# Designing a minibinder against an HPt domain-containing protein

The target is an HPt domain-containing protein from a viral metagenome.

Target sequence: MYSLNKYIFEEVCDNNMELYNDIMETIRCDYNEIIDKMAHELCIPEIRQLVHKLVGVILILEGKNYEIMYYLKLLLNIDKTATNLKHYQTYIKMITDYDKSFLGL

Starting binder: SDEEIREQALTIARRLLRQARRYRRRHGGSDEIDDAYHDRLVNLAGSPRISLRSARILRLAARAFRRLALSPDFDEEEEEEQ

Backbone model:
Amino acid sequence: MYSLNKYIFEEVCDNNMELYNDIMETIRCDYNEIIDKMAHELCIPEIRQLVHKLVGVILILEGKNYEIMYYLKLLLNIDKTATNLKHYQTYIKMITDYDKSFLGL
Amino acid sequence: SDEEIREQALTIARRLLRQARRYRRRHGGSDEIDDAYHDRLVNLAGSPRISLRSARILRLAARAFRRLALSPDFDEEEEEEQ
């Protein structure tokens, strides 16, 4: 059903399948909850909280697609520029629509 | 064994901190990036879905990560990595 995250399994878990399954099952639950919440209307504090959590998920999975991290950084700084405030819904859509199956999600 | 758990925890911590520091070097960023990695480890360790053994490994990894992140020598060791 899910693709193997080779980095997590080999490098982080040192080929320990029990640890890998425990970690990934937890990460997938957290990820799906975050994505589901991001599909709804959010206030700025809620956006910042969810983005902080999602950054942790993506970075620990050895996320090599720095494009999604670019949009996450813009959302962390949503109130820093008029451009971010104007386009934040687009940034959310870019993050939620992106295919992340290569991370094991 | 306790020794195996501590060794795996240190391995995890070192590898994740290297990843965090590579990200910061490439894209900029501050201790916020390190904090994100640390907070993820703590969160995973506290999950009700995690086995007792996995939780111990991850708790020790989180502590080691924080200790290594505060070490002045870690970035020099990263540059000497083979």

Every structure and change in binding described here is a computed prediction, not a measurement.

## 1. What does L16Q do in the first helix?

Computed binding goes down. The binder's Leu16 lightly brushes the target's Tyr7, Val12 and Ile60, and with glutamine there the binder can no longer be placed reliably. A polar amide probably suits these greasy surroundings poorly. The starting design remains the reference, the best so far.

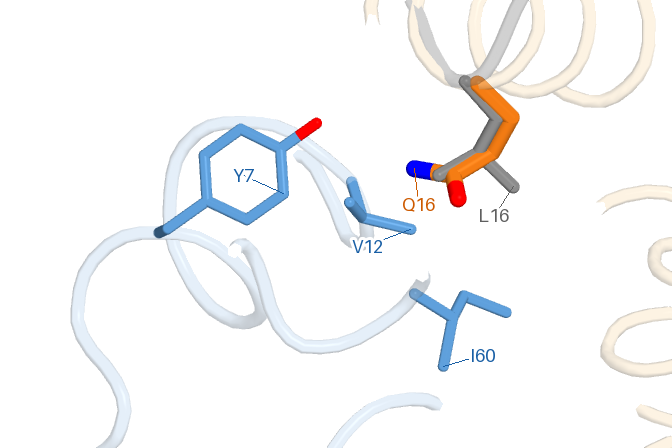
L16Q overlaid on the earlier pose near Tyr7, Val12 and Ile60, with the old side chain gray, the new one orange and target residues blue. Only one of the repeated predictions is pictured each time, with dashes for its possible hydrogen bonds; some don't hold up in repeat predictions, and the text doesn't count them.

## 2. How does H27F fare further along that helix?

Computed binding goes up. The binder's His27 rests against the target's Tyr66. Phenylalanine keeps that contact, reaches Met69 and hydrogen-bonds through its backbone to Lys73. Elsewhere, binder Gln19 meets target Gly63, while binder Arg15 loses its salt bridge to target Glu11. The less polar ring seems a better match for tyrosine and methionine, and this variant becomes the reference.

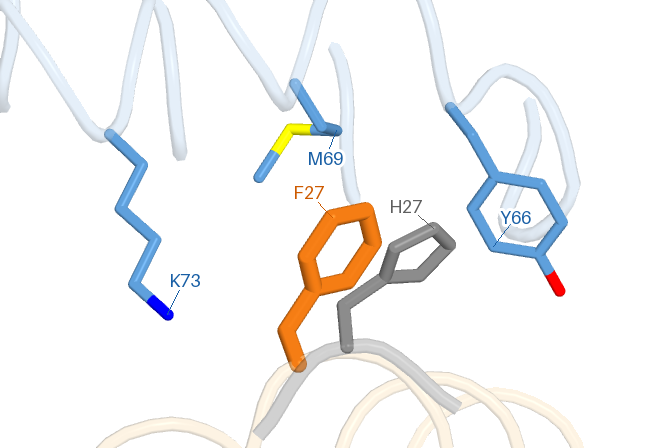
H27F with the target's Tyr66, Met69 and Lys73.

## 3. What happens when R49E reverses a charge in the loop?

The replacement sends computed binding down. Binder Arg49 lies against the target's Glu25 and Cys29, whereas glutamate finds no lasting partner. It is shorter and shares the charge of Glu25, and either could keep it away.

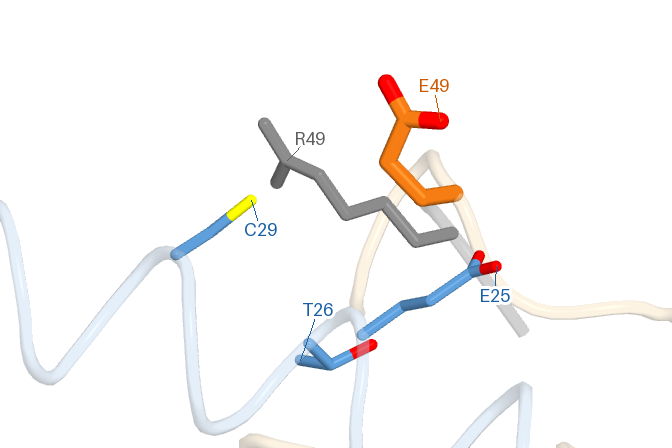
R49E with the target's Glu25, Thr26 and Cys29.

## 4. What about I50E, one position along?

Computed binding goes down sharply. Binder Ile50 sits against the target's Asp22, and the glutamate variant has no dependable predicted placement. Repulsion between two neighboring carboxylates is a plausible cause.

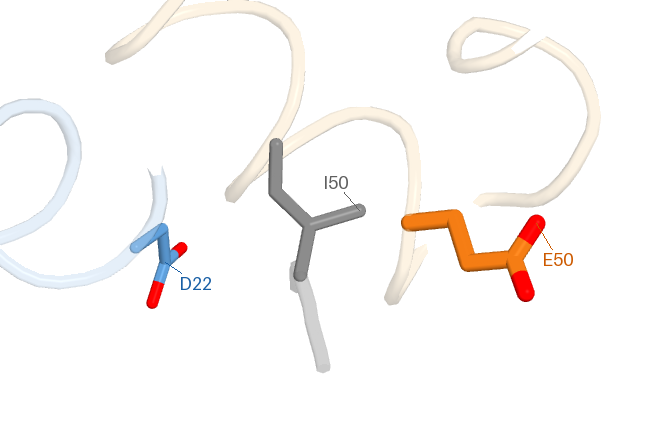
I50E overlaid on the earlier pose beside the target's Asp22.

## 5. How does the large ring of I12W affect the first helix?

Computed binding goes down. Like the isoleucine before it, binder Trp12 touches the target's Val12, and it also reaches Ile60. Binder Arg40 and Ile57 pick up contacts too, but Gln8 loses its hydrogen bond to target Asn16, and binder Gln19 and Leu44 part from target Tyr7 and Ile23, respectively. The bulky ring may shift the binder at the expense of existing contacts.

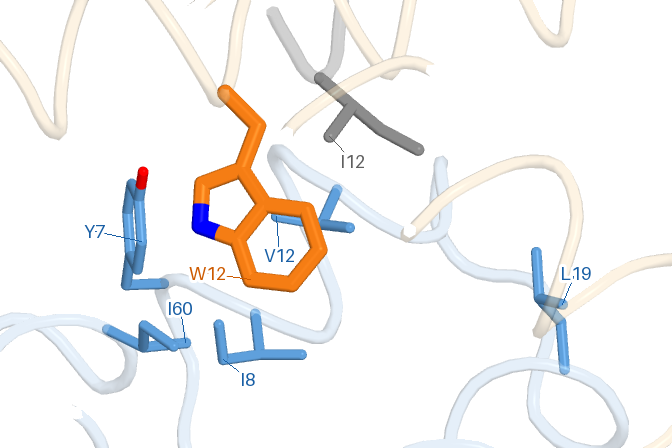
I12W with the target's Tyr7, Ile8, Val12, Leu19 and Ile60.

## 6. What follows when R49G removes a loop side chain?

Here computed binding goes down. Glycine gives up the contacts that binder Arg49 makes with the target's Glu25 and Cys29, and a new hydrogen bond from binder Asn43 to target Asp30 does not make up the difference. Since both glycine and glutamate fall short, arginine's own reach and positive charge probably matter.

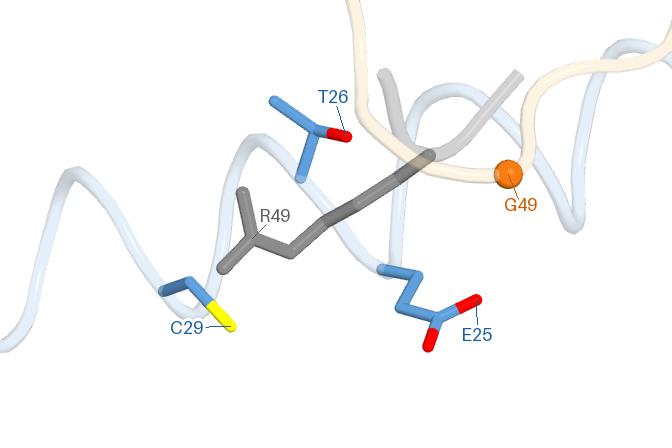
R49G with the target's Glu25, Thr26 and Cys29.

## 7. What does L44K do in the second helix?

Computed binding goes down a long way. Binder Leu44 nestles among the target's Ile23, Thr26 and Ile27, and with lysine the prediction settles on no trustworthy arrangement. Burying a charge in this largely nonpolar patch is likely to be costly.

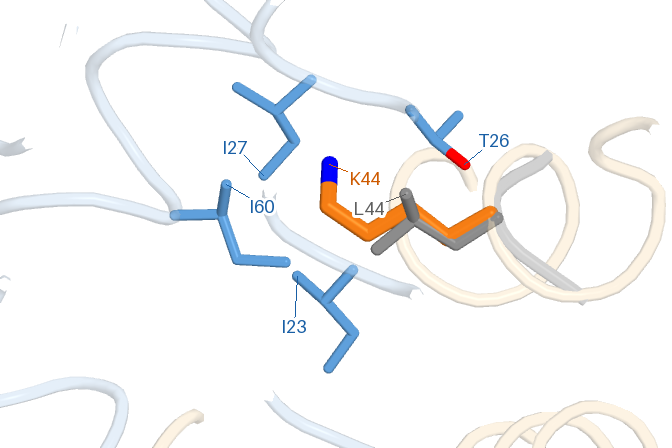
L44K overlaid on the earlier pose with the target's Ile23, Thr26, Ile27 and Ile60.

## 8. How does F27S, a ring traded for a hydroxyl, turn out?

With serine, computed binding goes down. Binder Phe27 covers the target's Tyr66 and Met69 and bonds through its backbone to Lys73, while Ser27 only grazes Lys73. Neighboring binder Arg26 also loses touch with Tyr66. Taken with step 2, this suggests the site rewards a broad hydrophobic surface.

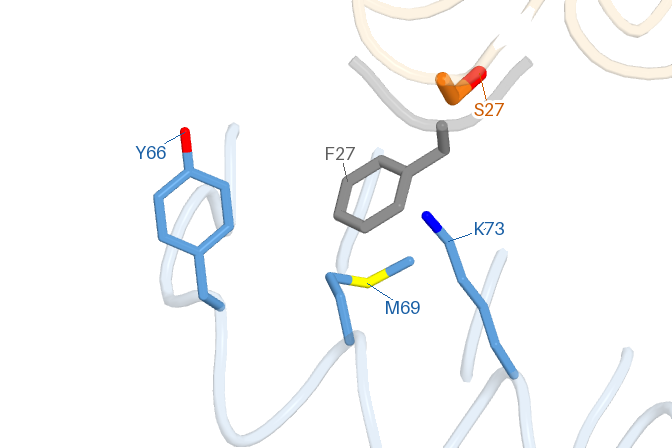
F27S with the target's Tyr66, Met69 and Lys73.

## 9. What comes of adding a charge with I12R?

Computed binding goes down steeply. Binder Arg12 keeps isoleucine's contact with the target's Val12, hydrogen-bonds to that residue's backbone and forms a salt bridge with Asp14. Binder Arg15 also regains its bridge to target Glu11. However, binder Gln8 loses its hydrogen bonds to target Cys13 and Asn16, and binder Leu16 leaves target Ile60. As with tryptophan, a larger residue here disturbs Gln8, which may outweigh the new interactions.

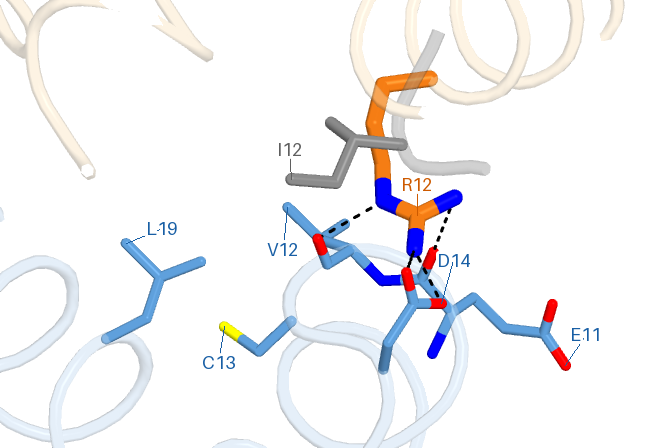
I12R with the target's Glu11, Val12, Cys13, Asp14 and Leu19.

## 10. What is the effect of L58Q in the third helix?

Computed binding goes down heavily. Binder Leu58 lies against the target's Leu19 and Ile23, and the glutamine variant's position on the target is uncertain. These two hydrocarbon side chains offer an amide no hydrogen bonds, which may explain the drop.

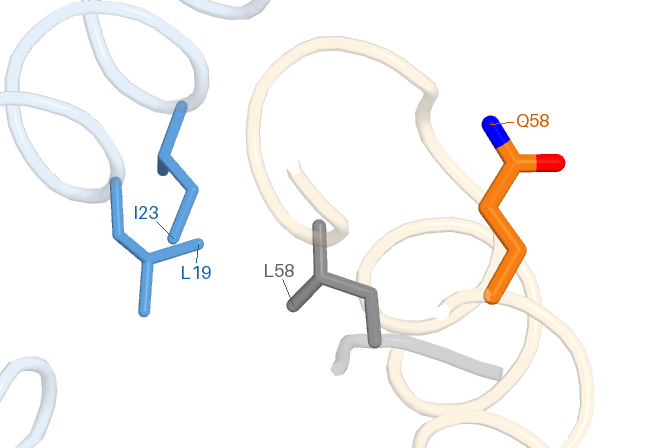
L58Q overlaid on the earlier pose with the target's Leu19 and Ile23.

## 11. What does trimming the neighbor with I57V change?

Computed binding stays about level. Binder Ile57 only skims the target's Asn16 and Leu19, and valine makes no consistent contact. Binder Gln8 loses its bond to Asn16 and binder Leu44 its contact with target Ile23, with little net effect. Position 57 appears peripheral, and the reference keeps isoleucine.

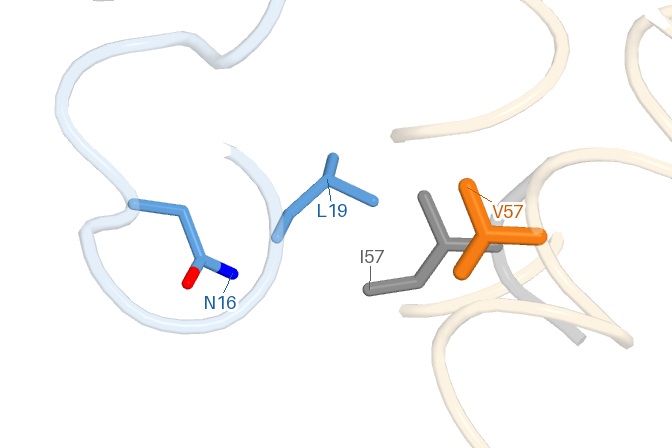
I57V with the target's Asn16 and Leu19.

## 12. And the same trim in the loop, I50V?

This time computed binding goes up. Binder Val50 rests against the target's Asp22 just as isoleucine does, so the contacts do not explain the gain. A smaller uncharged side chain may simply sit more comfortably in the loop. The replacement joins H27F in the reference.

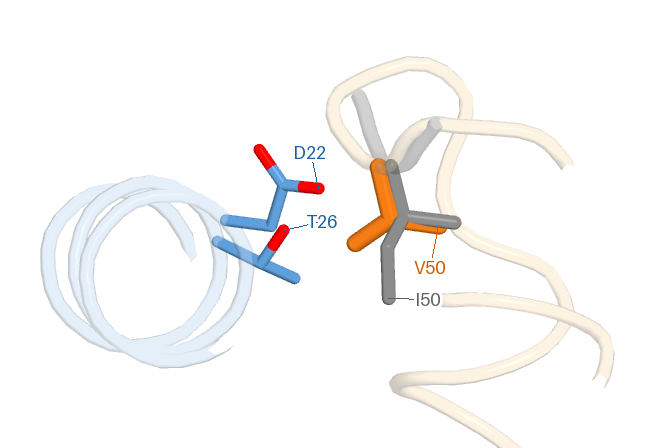
I50V with the target's Asp22 and Thr26.

## 13. How does Q8N, a shorter amide, compare?

Computed binding goes down by a wide margin. Binder Gln8 hydrogen-bonds to the target's Cys13 backbone and to Asn16, and leans on Leu19. Asparagine makes only glancing contact with these and Asp14, and binder Tyr23 separates from target Tyr66. Being one methylene shorter probably leaves the amide out of bonding range.

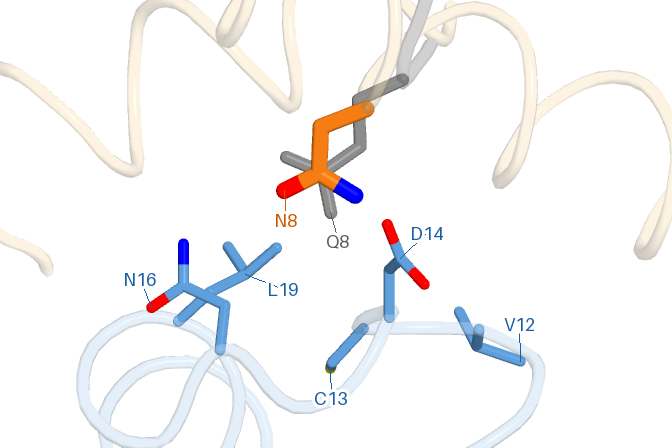
Q8N with the target's Val12, Cys13, Asp14, Asn16 and Leu19.

## 14. What happens when L58Y puts a ring in the third helix?

The change drives computed binding far down. Where binder Leu58 fits against the target's Leu19 and Ile23, tyrosine leaves the complex without a reliable predicted structure. With glutamine also faring badly, the site seems to need both leucine's compact shape and its nonpolar character.

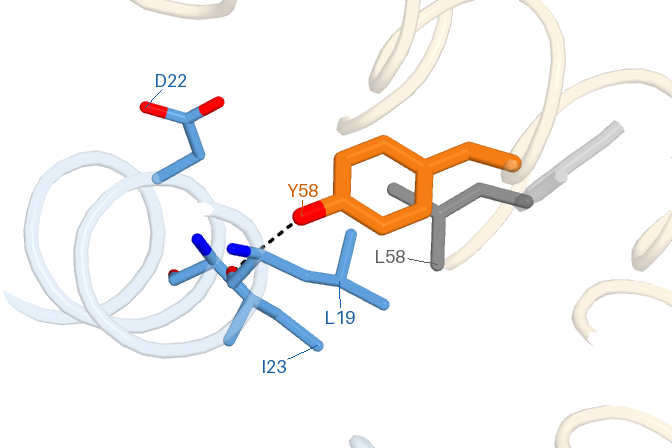
L58Y overlaid on the earlier pose with the target's Leu19, Asp22 and Ile23.

## 15. What does I33M do in the second helix?

Computed binding goes down. Binder Ile33 is in faint contact with the target's Leu59, and methionine is just as loosely placed against Val55 and Leu59. These contacts do not account for the loss, though methionine's greater flexibility could play a part.

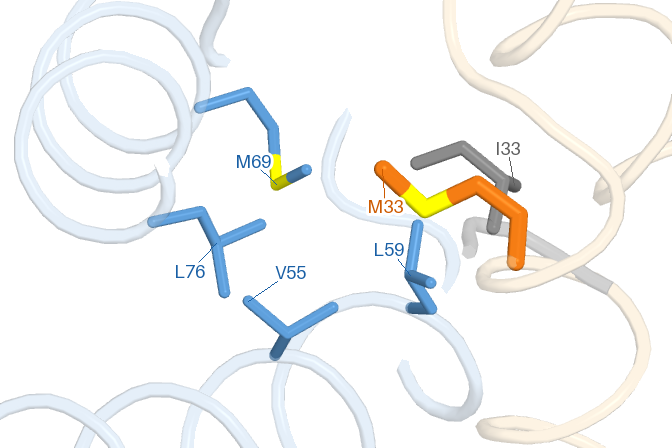
I33M with the target's Val55, Leu59, Met69 and Leu76.

## 16. What about A36Y, one turn further on?

Computed binding goes up. Binder Ala36 hardly reaches the target's Val55, Gly56 and Leu59. Tyrosine settles against His52, Val55 and Leu59 and hydrogen-bonds to His52. It appears to fill space that alanine leaves open, with a ring for the nonpolar surface and a hydroxyl for the histidine. The replacement is carried forward.

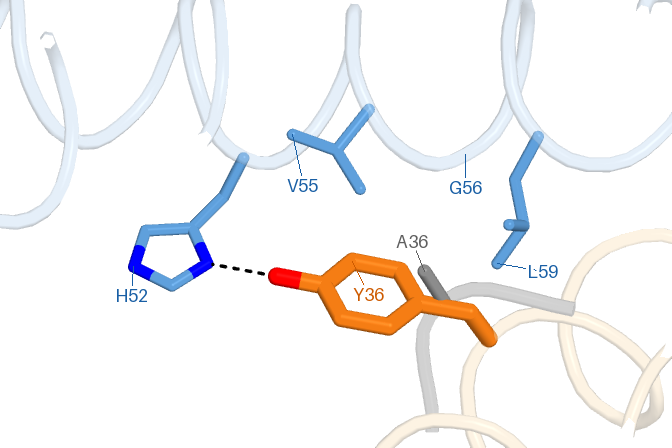
A36Y with the target's His52, Val55, Gly56 and Leu59.

## What does this target want from a binder?

The best design carries H27F/A36Y/I50V. Its computed binding is far above that of the start, and its interface is predicted with confidence.

Final binder: SDEEIREQALTIARRLLRQARRYRRRFGGSDEIDDYYHDRLVNLAGSPRVSLRSARILRLAARAFRRLALSPDFDEEEEEEQ

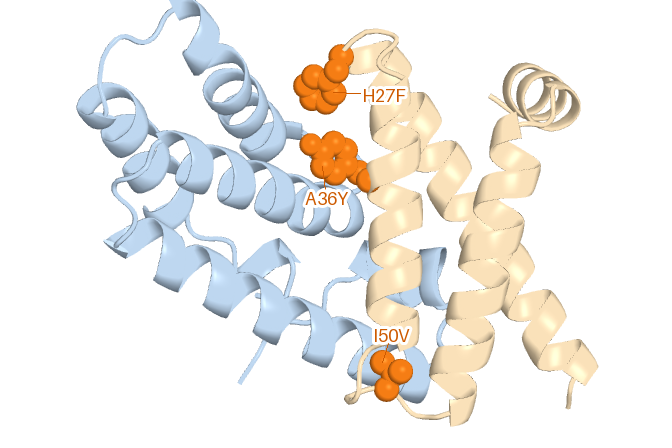
The final complex, with the target pale blue, the binder pale orange and the side chains that differ from the start as orange spheres.

The predictions favor leucines at binder positions 16, 44 and 58, facing the target's Ile60, Ile23/Ile27 and Leu19/Ile23, respectively. They also favor aromatic rings at two sites: binder Phe27 against target Tyr66, Met69, Tyr70 and Lys73, and binder Tyr36 against target His52, Val55 and Leu59.

Among the polar residues, binder position 8 does best with glutamine's reach to target Cys13 and Asn16, and position 49 with arginine beside target Glu25. Modest nonpolar side chains are preferred at binder positions 12 and 33 (isoleucine) and 50 (valine). The final model also links binder Arg40 to target Asp30, and binder Ser51 and Ser54 to target Asp22, though no step tests these positions.

The predictions argue against polar or charged replacements for the three leucines, acids facing target Asp22 or Glu25, extra bulk at binder positions 12 and 58, and shorter side chains at 8 and 27.